Side-chain replacements in a nanobody against a bacterial acetyltransferase

The target, a bacterial acetyltransferase or one domain of it: MNDTVLHEQEQLRLAEQVRQACIQAALEGYEMATLSGLCHEGAWEMAVDAMRSLNLQRLLQSGRADQNSSR

The starting nanobody: QVQLVESGGGLVQAGGSLRLSCAASGSIGSVNRMGWYRQAPGKQRELVAAIYDDGETRYADSVKGRFTISRDNAKNTVYLQMNSLKPGDTAVYYCNLIQSVGGRVQAYWGQGTQVTVSS

Structure prediction before any mutation:
């Protein structure tokens, strides 16, 4: 029971981190594309590509690092 | 920090072929996307083709069936085979790489290579 609850809480926390990483990637990709002279359609495509280029293994490691703040 | 160097552009007659290459060097992650964009004078830069680290590809409708993108992950090099070239393909072609490092998006552009298609 406790292991199942902790696993579900970890899954939800990681899911939320992925959602935030996607939002950030899209915003940054769009901004970089706009600064590079792409139209809005091209900037949207760049934002999608930025989300697809997220390193999920690295994101999962970063999520575990957030848990190491306790003593 | 990533550097992109394009090569292979030039002048070619309509119906002809060219092969573009783009070598990436520097701090390149294993999860990335490389691609080709083009820009004609007075027009906005547009996507031509993209290829991801897993080999999935995308093409603009205007080049499907004529252009093929490929990559050599060991060399971090992307290629664009352009067949059945038309005068409307005349543009500066730019190589592009997108990756995420430390949760931050990085986008890199080459300096461009001119492709001119004459009739």
């Amino acid at each position: 029971m406790n292991d199942t609850v902790l696993h579900e809480q970890e899954q939800l926390r990681l899911a939320e981190q992925v959602r935030q990483a996607c939002i950030q990637a899209a915003l940054e990709g769009y901004e970089m594309a706009t600064l590079s002279g792409l139209c809005h359609e091209g900037a949207w495509e760049m934002a999608v590509d930025a989300m697809r280029s997220l390193n999920l293994q690295r994101l999962l490691q970063s999520g575990r690092a957030d848990q190491n703040s306790s003593r | 920090q990533v550097q992109l160097v394009e090569s292979g552009g030039g002048l070619v007659q309509a119906g002809g072929s060219l092969r573009l290459s783009c070598a990436a060097s520097g701090s390149i992650g294993s999860v990335n996307r490389m691609g080709w964009y083009r820009q004609a004078p007075g027009k906005q830069r547009e996507l031509v083709a993209a290829i991801y680290d897993d080999g999935e590809t995308r093409y603009a409708d205007s080049v499907k069936g004529r252009f093929t993108i490929s990559r050599d992950n060991a060399k971090n090099t992307v290629y664009l085979q352009m067949n059945s070239l038309k005068p409307g393909d005349t543009a500066v072609y730019y190589c592009n790489l997108i990756q995420s490092v430390g949760g931050r998006v990085q986008a890199y552009w080459g300096q461009g290579t001119q492709v001119t298609v004459s009739s």

The site on the target was mostly helical, spanning Ala21 to Ser36 and Glu45 to Arg58, with loop residues at Gly37 to Cys39, Leu54 and Asn55. Numbering is sequential along each chain, with no antibody scheme applied. All structures and binding effects were computed, not measured, and may be mistaken.

Each mutant was compared with the parent, meaning the best design up to that point. The first parent was the starting nanobody, which could not be placed reliably on the target.

If I had to sum up the prediction for S100T in a word, it would be better, and by a wide margin. The nanobody now took a defined position. Its Thr100, in CDR3, hydrogen-bonded to the backbone of target Ala50, packed against Leu54, and paired its own backbone with those of Ser53 and Asn55. Threonine adds a methyl branch to serine, which may have supplied packing and steadied the loop. This mutant became the parent.

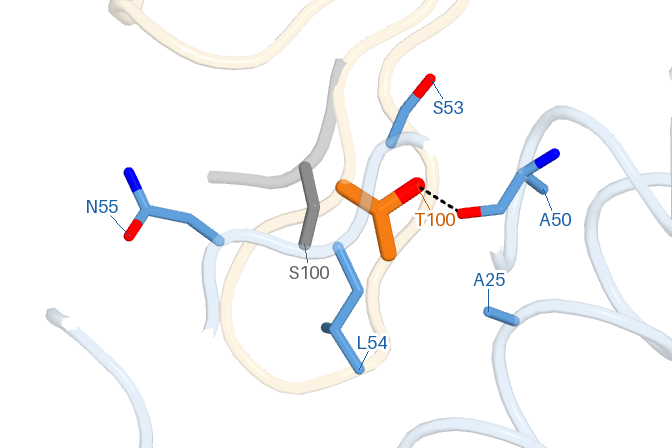
S100T, with the old side chain in gray, the new one in orange, and target Ala25, Ala50, Ser53, Leu54 and Asn55 in blue. Dashes in these pictures mark polar contacts in a single prediction; the text counts only contacts that most of the models share.

R58T was predicted to strongly disfavor complex formation. Binder Arg58, in CDR2, had formed a salt bridge with target Asp49, and the mutant had no dependable binding mode. A short, neutral threonine presumably offered neither the reach nor the charge.

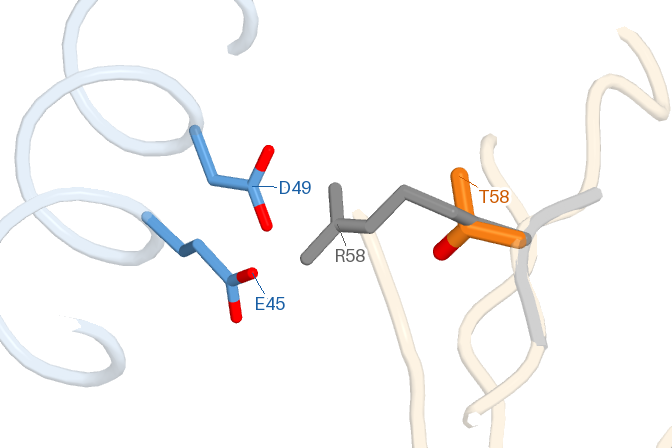
R58T laid onto the parent's pose, near target Glu45 and Asp49.

Here is what V31I did to this binder: it sharply lowered predicted affinity. Val31, in CDR1, had rested against target Ser53 and Asn55, whereas the mutant could not be positioned with confidence. The extra carbon may have been hard to accommodate.

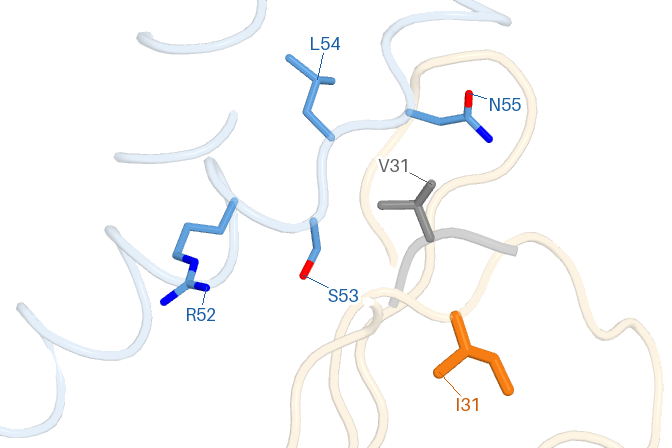
V31I laid onto the parent's pose, near target Ser53 and Asn55.

When the binder took on I98L, the result was an improvement in modelled binding. In CDR3, Ile98 had touched target Met46, while Leu98 reached Asp49 and Ala50 as well. Moving the branch outward probably fitted this helix better. Binder Val105 also gained contact with target Gly29, although binder Gly103 lost its backbone hydrogen bond to target Ala25. The replacement was kept, making the parent S100T+I98L.

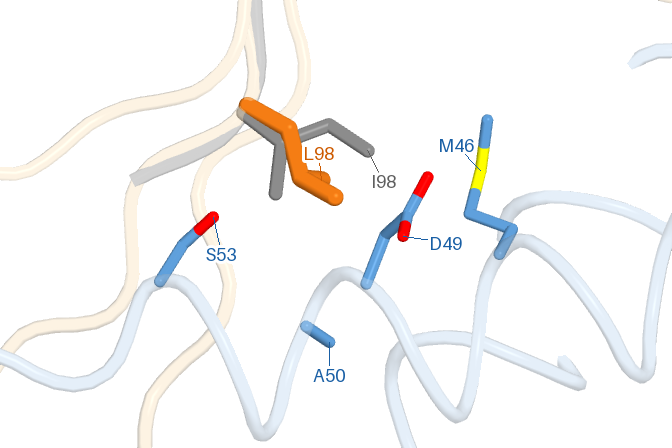
I98L beside target Met46, Asp49, Ala50 and Ser53.

In a word, the prediction for V31M was worse, and greatly so. Valine's packing against target Ser53 and Asn55 gave way to glancing contact with Arg52, Ser53 and Leu54. A new salt bridge from binder Asp54 to target Arg52 did not compensate. The long, flexible methionine seemed unable to settle where valine had.

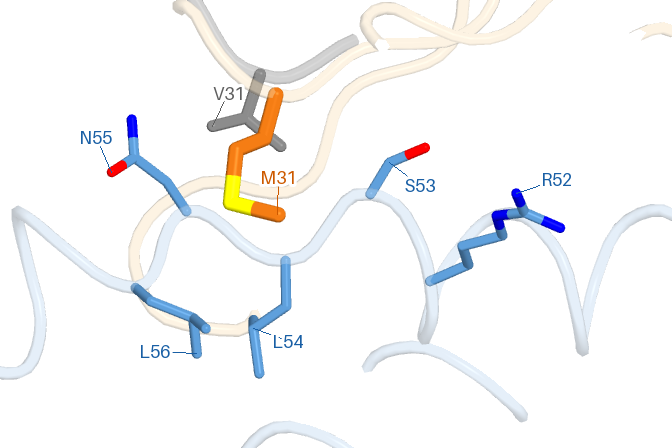
V31M beside target Arg52, Ser53, Leu54 and Asn55.

T100Y was expected to disfavor complex formation heavily. Thr100 had tied CDR3 to the target backbone at Ala50, Ser53 and Asn55, and with tyrosine no reliable arrangement emerged. The ring was probably too bulky, and its hydroxyl too distant to stand in for threonine's.

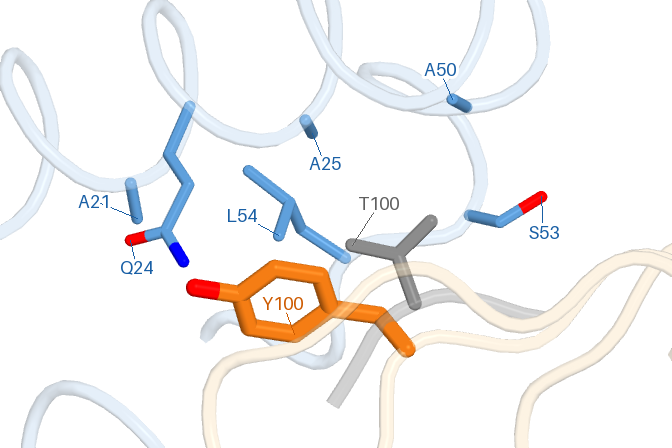
T100Y among target Ala21, Gln24, Ala25, Ala50, Ser53 and Leu54.

What G29S did was leave predicted affinity about unchanged. Binder Gly29, in CDR1, had no lasting partner, and serine added a hydrogen bond to target Asn55. Meanwhile binder Val105 lost contact with the target's Gly29. A new hydrogen bond need not pay, since its partners must give up bonds to water. The parent kept glycine.

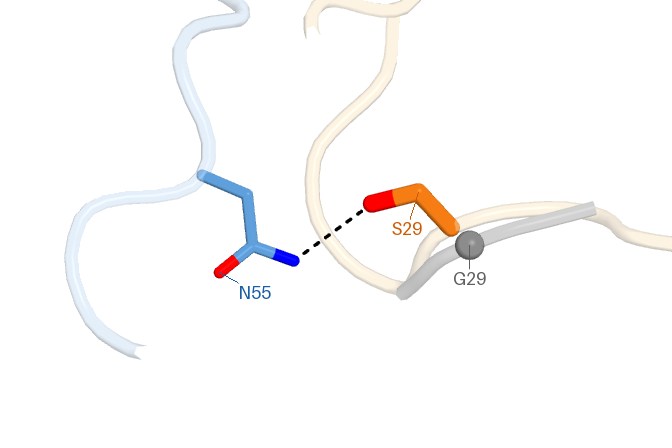
G29S beside target Asn55.

When the binder took on V31I, this time with Leu98 present, the result was a loss of predicted binding. Isoleucine retained valine's contacts with target Ser53 and Asn55, but binder Thr100 lost its backbone hydrogen bonds to those same residues. The larger side chain apparently fitted at its neighbor's expense.

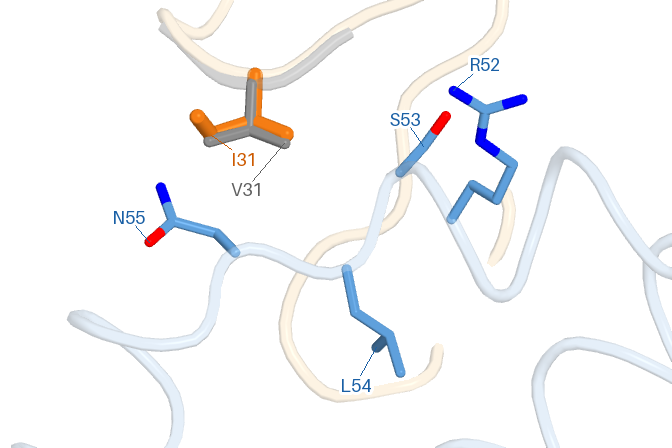
V31I beside target Arg52, Ser53, Leu54 and Asn55.

Summed up briefly, Y52D was predicted to be much worse. Binder Tyr52, in CDR2, had hydrogen-bonded to target Asp49 and lain against both Asp49 and Arg52. Aspartate made no persistent contact, probably because it was too short and carried the same charge as Asp49.

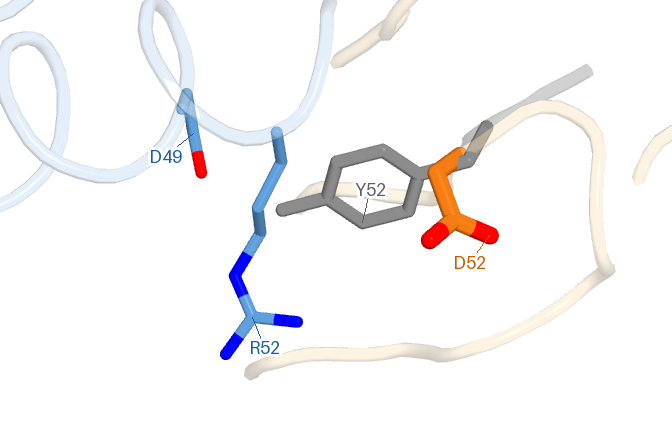
Y52D beside target Asp49 and Arg52.

R33M likely disfavored complex formation, with a large computed penalty. Binder Arg33, in CDR1, had packed against target Asp49 and formed a salt bridge with it. With methionine the nanobody's placement became uncertain, suggesting that length without positive charge was not enough.

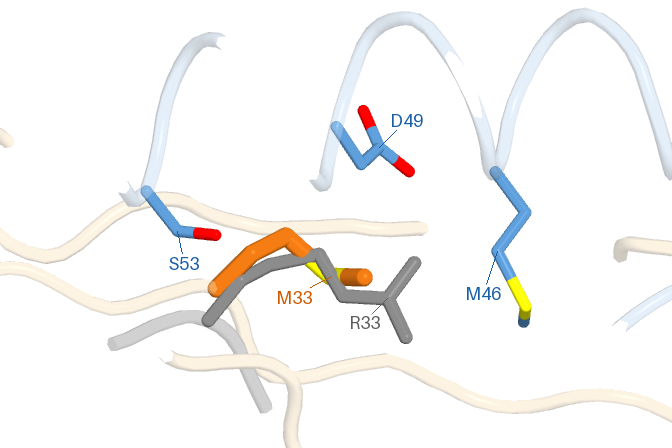
R33M beside target Met46, Asp49 and Ser53.

Here is what V105I did: it lowered modelled affinity a great deal. Val105, in CDR3, had nestled among target Ala25, Glu28, Gly29, Met32 and Ala50, its backbone hydrogen-bonded to Glu28. Isoleucine kept only the alanine contacts. Binder Ala107 gained packing against target Met32, but Thr100 lost its backbone bond to target Asn55. The added bulk may have shifted the loop.

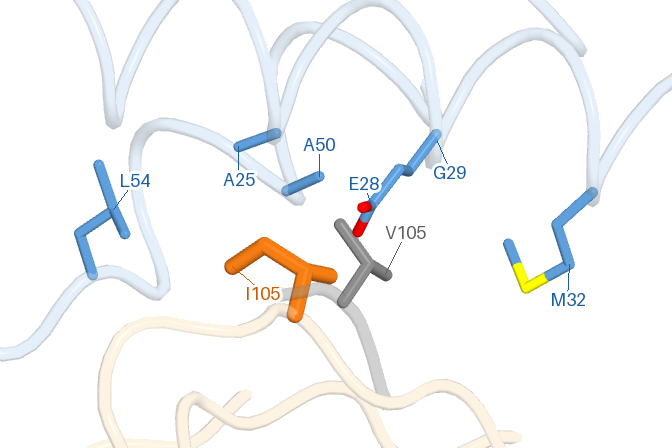
V105I among target Ala25, Glu28, Gly29, Met32 and Ala50.

Giving the binder L98Q resulted in a severe loss of predicted binding. Leu98 had covered target Met46, Asp49 and Ala50, and the mutant found no convincing position. Glutamine is similar in size, but burying its polar amide there was probably costly.

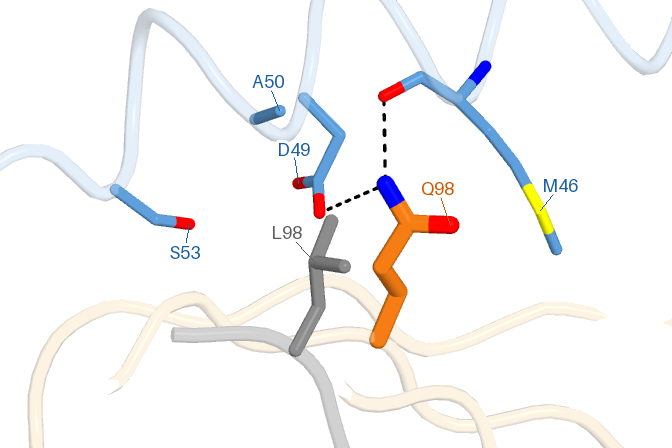
L98Q beside target Met46, Asp49, Ala50 and Ser53.

My one word for the computed effect of E56Y would be worse. Binder Glu56, in CDR2, had formed a salt bridge with target Arg52, which tyrosine merely leaned against. Packing also lapsed between binder Tyr52, Leu98 and Val105 and target Asp49, Met46 and Gly29, respectively. The charge pair seemed to help seat the wider interface.

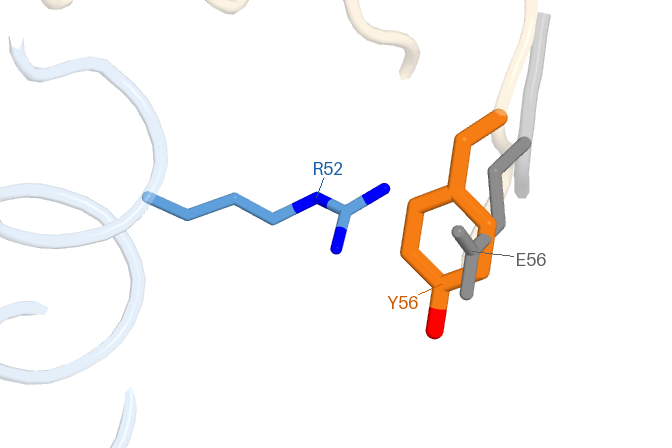
E56Y beside target Arg52.

V31D was predicted to disfavor complex formation. Aspartate kept valine's contact with target Asn55 but not with Ser53, which also lost its backbone bond to binder Thr100. A new hydrogen bond from the backbone of binder Gly103 to target Gln24 did not make up the difference. Taken with isoleucine and methionine, this suggested that the position needed to be both compact and nonpolar.

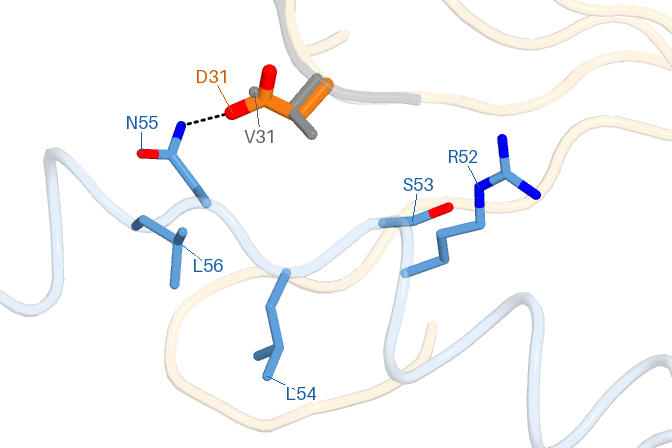
V31D beside target Arg52, Ser53, Leu54 and Asn55.

What T100N did to this binder was lower its expected affinity. Asparagine still touched target Leu54 but lacked threonine's hydrogen bonds to Ala50, Ser53 and Asn55, and binder Val105 drew away from target Gly29. Being small and polar was apparently insufficient without threonine's geometry.

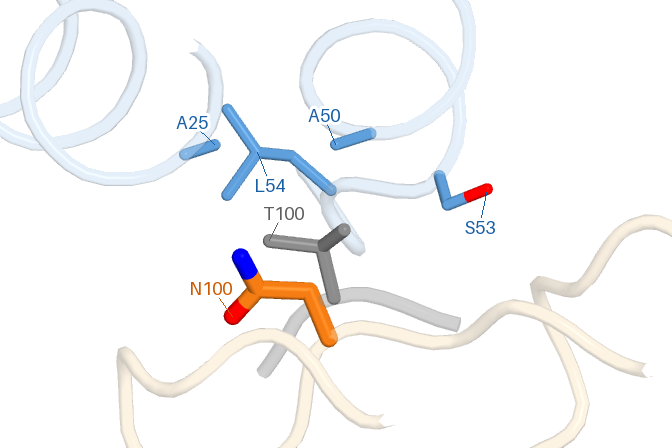
T100N among target Ala25, Ala50, Ser53 and Leu54.

When the binder took on N32Q, the result was a large loss of modelled binding. Binder Asn32, in CDR1, had only grazed target Ser53, yet the mutant could not be placed reliably. The interface contacts did not explain so large an effect.

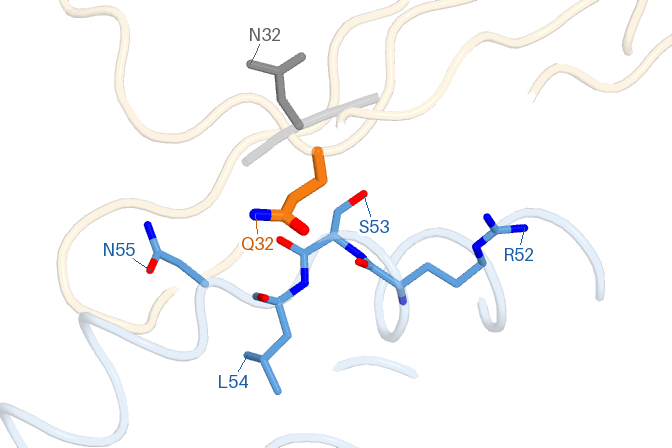
N32Q laid onto the parent's pose, near target Arg52, Ser53, Leu54 and Asn55.

In short, the prediction for T100Q was far worse. Glutamine kept contact with target Leu54 but gave up the hydrogen bonds to Ala50, Ser53 and Asn55. Binder Val105 parted from target Gly29, and in the framework, Tyr37 left target Met46 and Arg45 lost its backbone bond to target Gly37. The longer side chain may have displaced the nanobody as a whole.

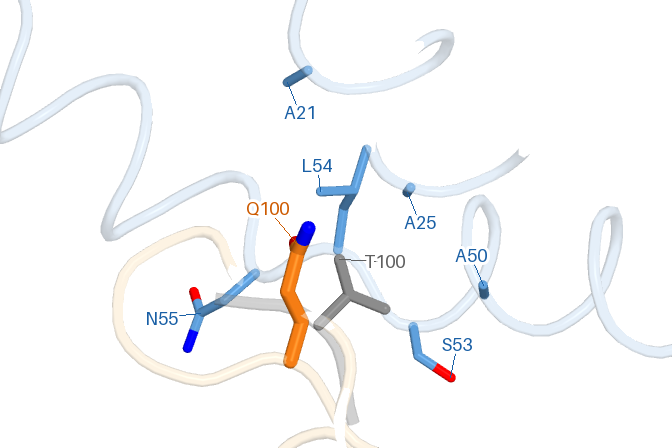
T100Q among target Ala50, Ser53, Leu54 and Asn55.

A107M was predicted to favor complex formation. Ala107, in CDR3, had scarcely reached target Met32, whereas methionine packed against both Met32 and Met46. A flexible, nonpolar chain probably filled space that alanine had left open, outweighing the lost contact between binder Val105 and target Ala50. The replacement was carried into the parent.

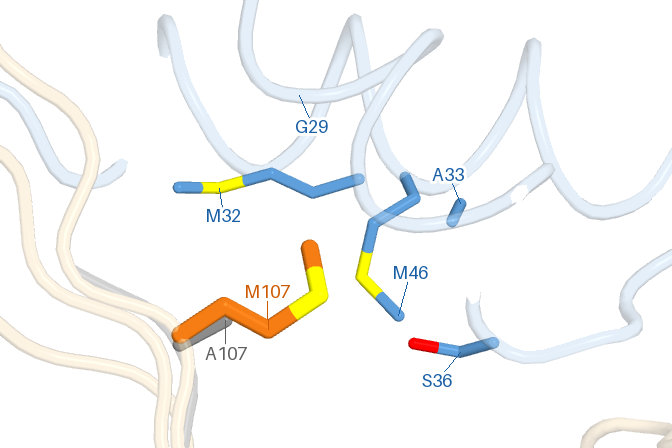
A107M among target Gly29, Met32, Ala33, Ser36 and Met46.

Here is what V105L did: it steeply lowered computed affinity. Leucine touched target Glu28, Met32 and Ala50, but lost valine's packing against Ala25 and Gly29 and its backbone bond to Glu28. Binder Thr100 also lost its hydrogen bonds to target Ala50, Ser53 and Asn55. As with isoleucine, an extra carbon seemed enough to unseat CDR3.

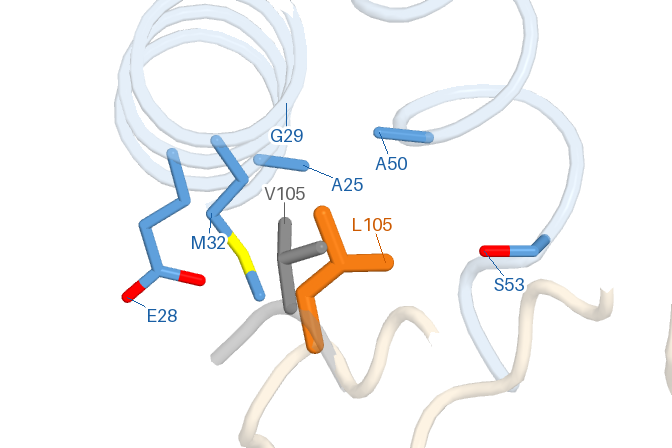
V105L among target Ala25, Glu28, Gly29, Met32 and Ala50.

The best design overall was S100T+I98L+A107M, which had a confidently modelled interface and was predicted to bind far better than the start.

Its sequence: QVQLVESGGGLVQAGGSLRLSCAASGSIGSVNRMGWYRQAPGKQRELVAAIYDDGETRYADSVKGRFTISRDNAKNTVYLQMNSLKPGDTAVYYCNLLQTVGGRVQMYWGQGTQVTVSS

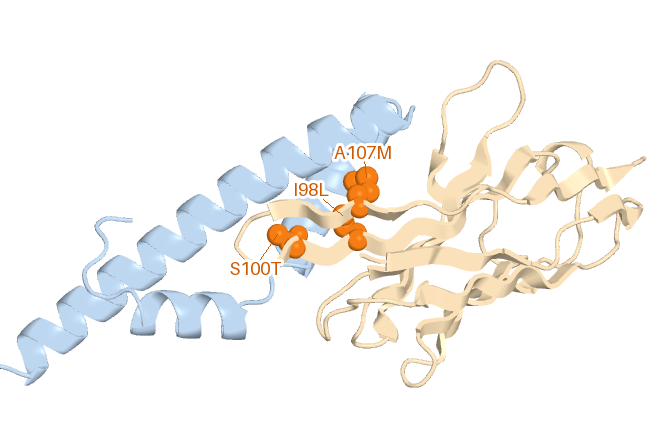
The final complex, with the target in pale blue, the binder in pale orange, and the side chains changed by S100T+I98L+A107M as orange spheres.

Against this target, the predictions favored a closely fitted CDR3. That meant threonine at 100 to hydrogen-bond with the target backbone, leucine at 98 against target Asp49 and Ala50, valine at 105 against the helix bearing Ala25 and Gly29, and methionine at 107 to reach target Met32 and Met46.

In the other loops they favored binder Arg33, Tyr52 and Arg58 around target Asp49, binder Glu56 opposite target Arg52, and a compact Val31 against target Ser53 and Asn55. Binder Asn32 was preferred to glutamine for unclear reasons. Framework Tyr37, Gln44, Arg45 and Trp109 covered target Ser36 to Cys39 and Met46, and binder Arg104 paired with target Glu28, although none of these positions was varied.

The predictions argued against extra bulk at binder positions 31, 100 and 105, against polar substitutes at 31 and 98, and against removing the partners of target Asp49 and Arg52. Extra nonpolar bulk was favored at 107, where a small side chain had fallen short of a nonpolar surface.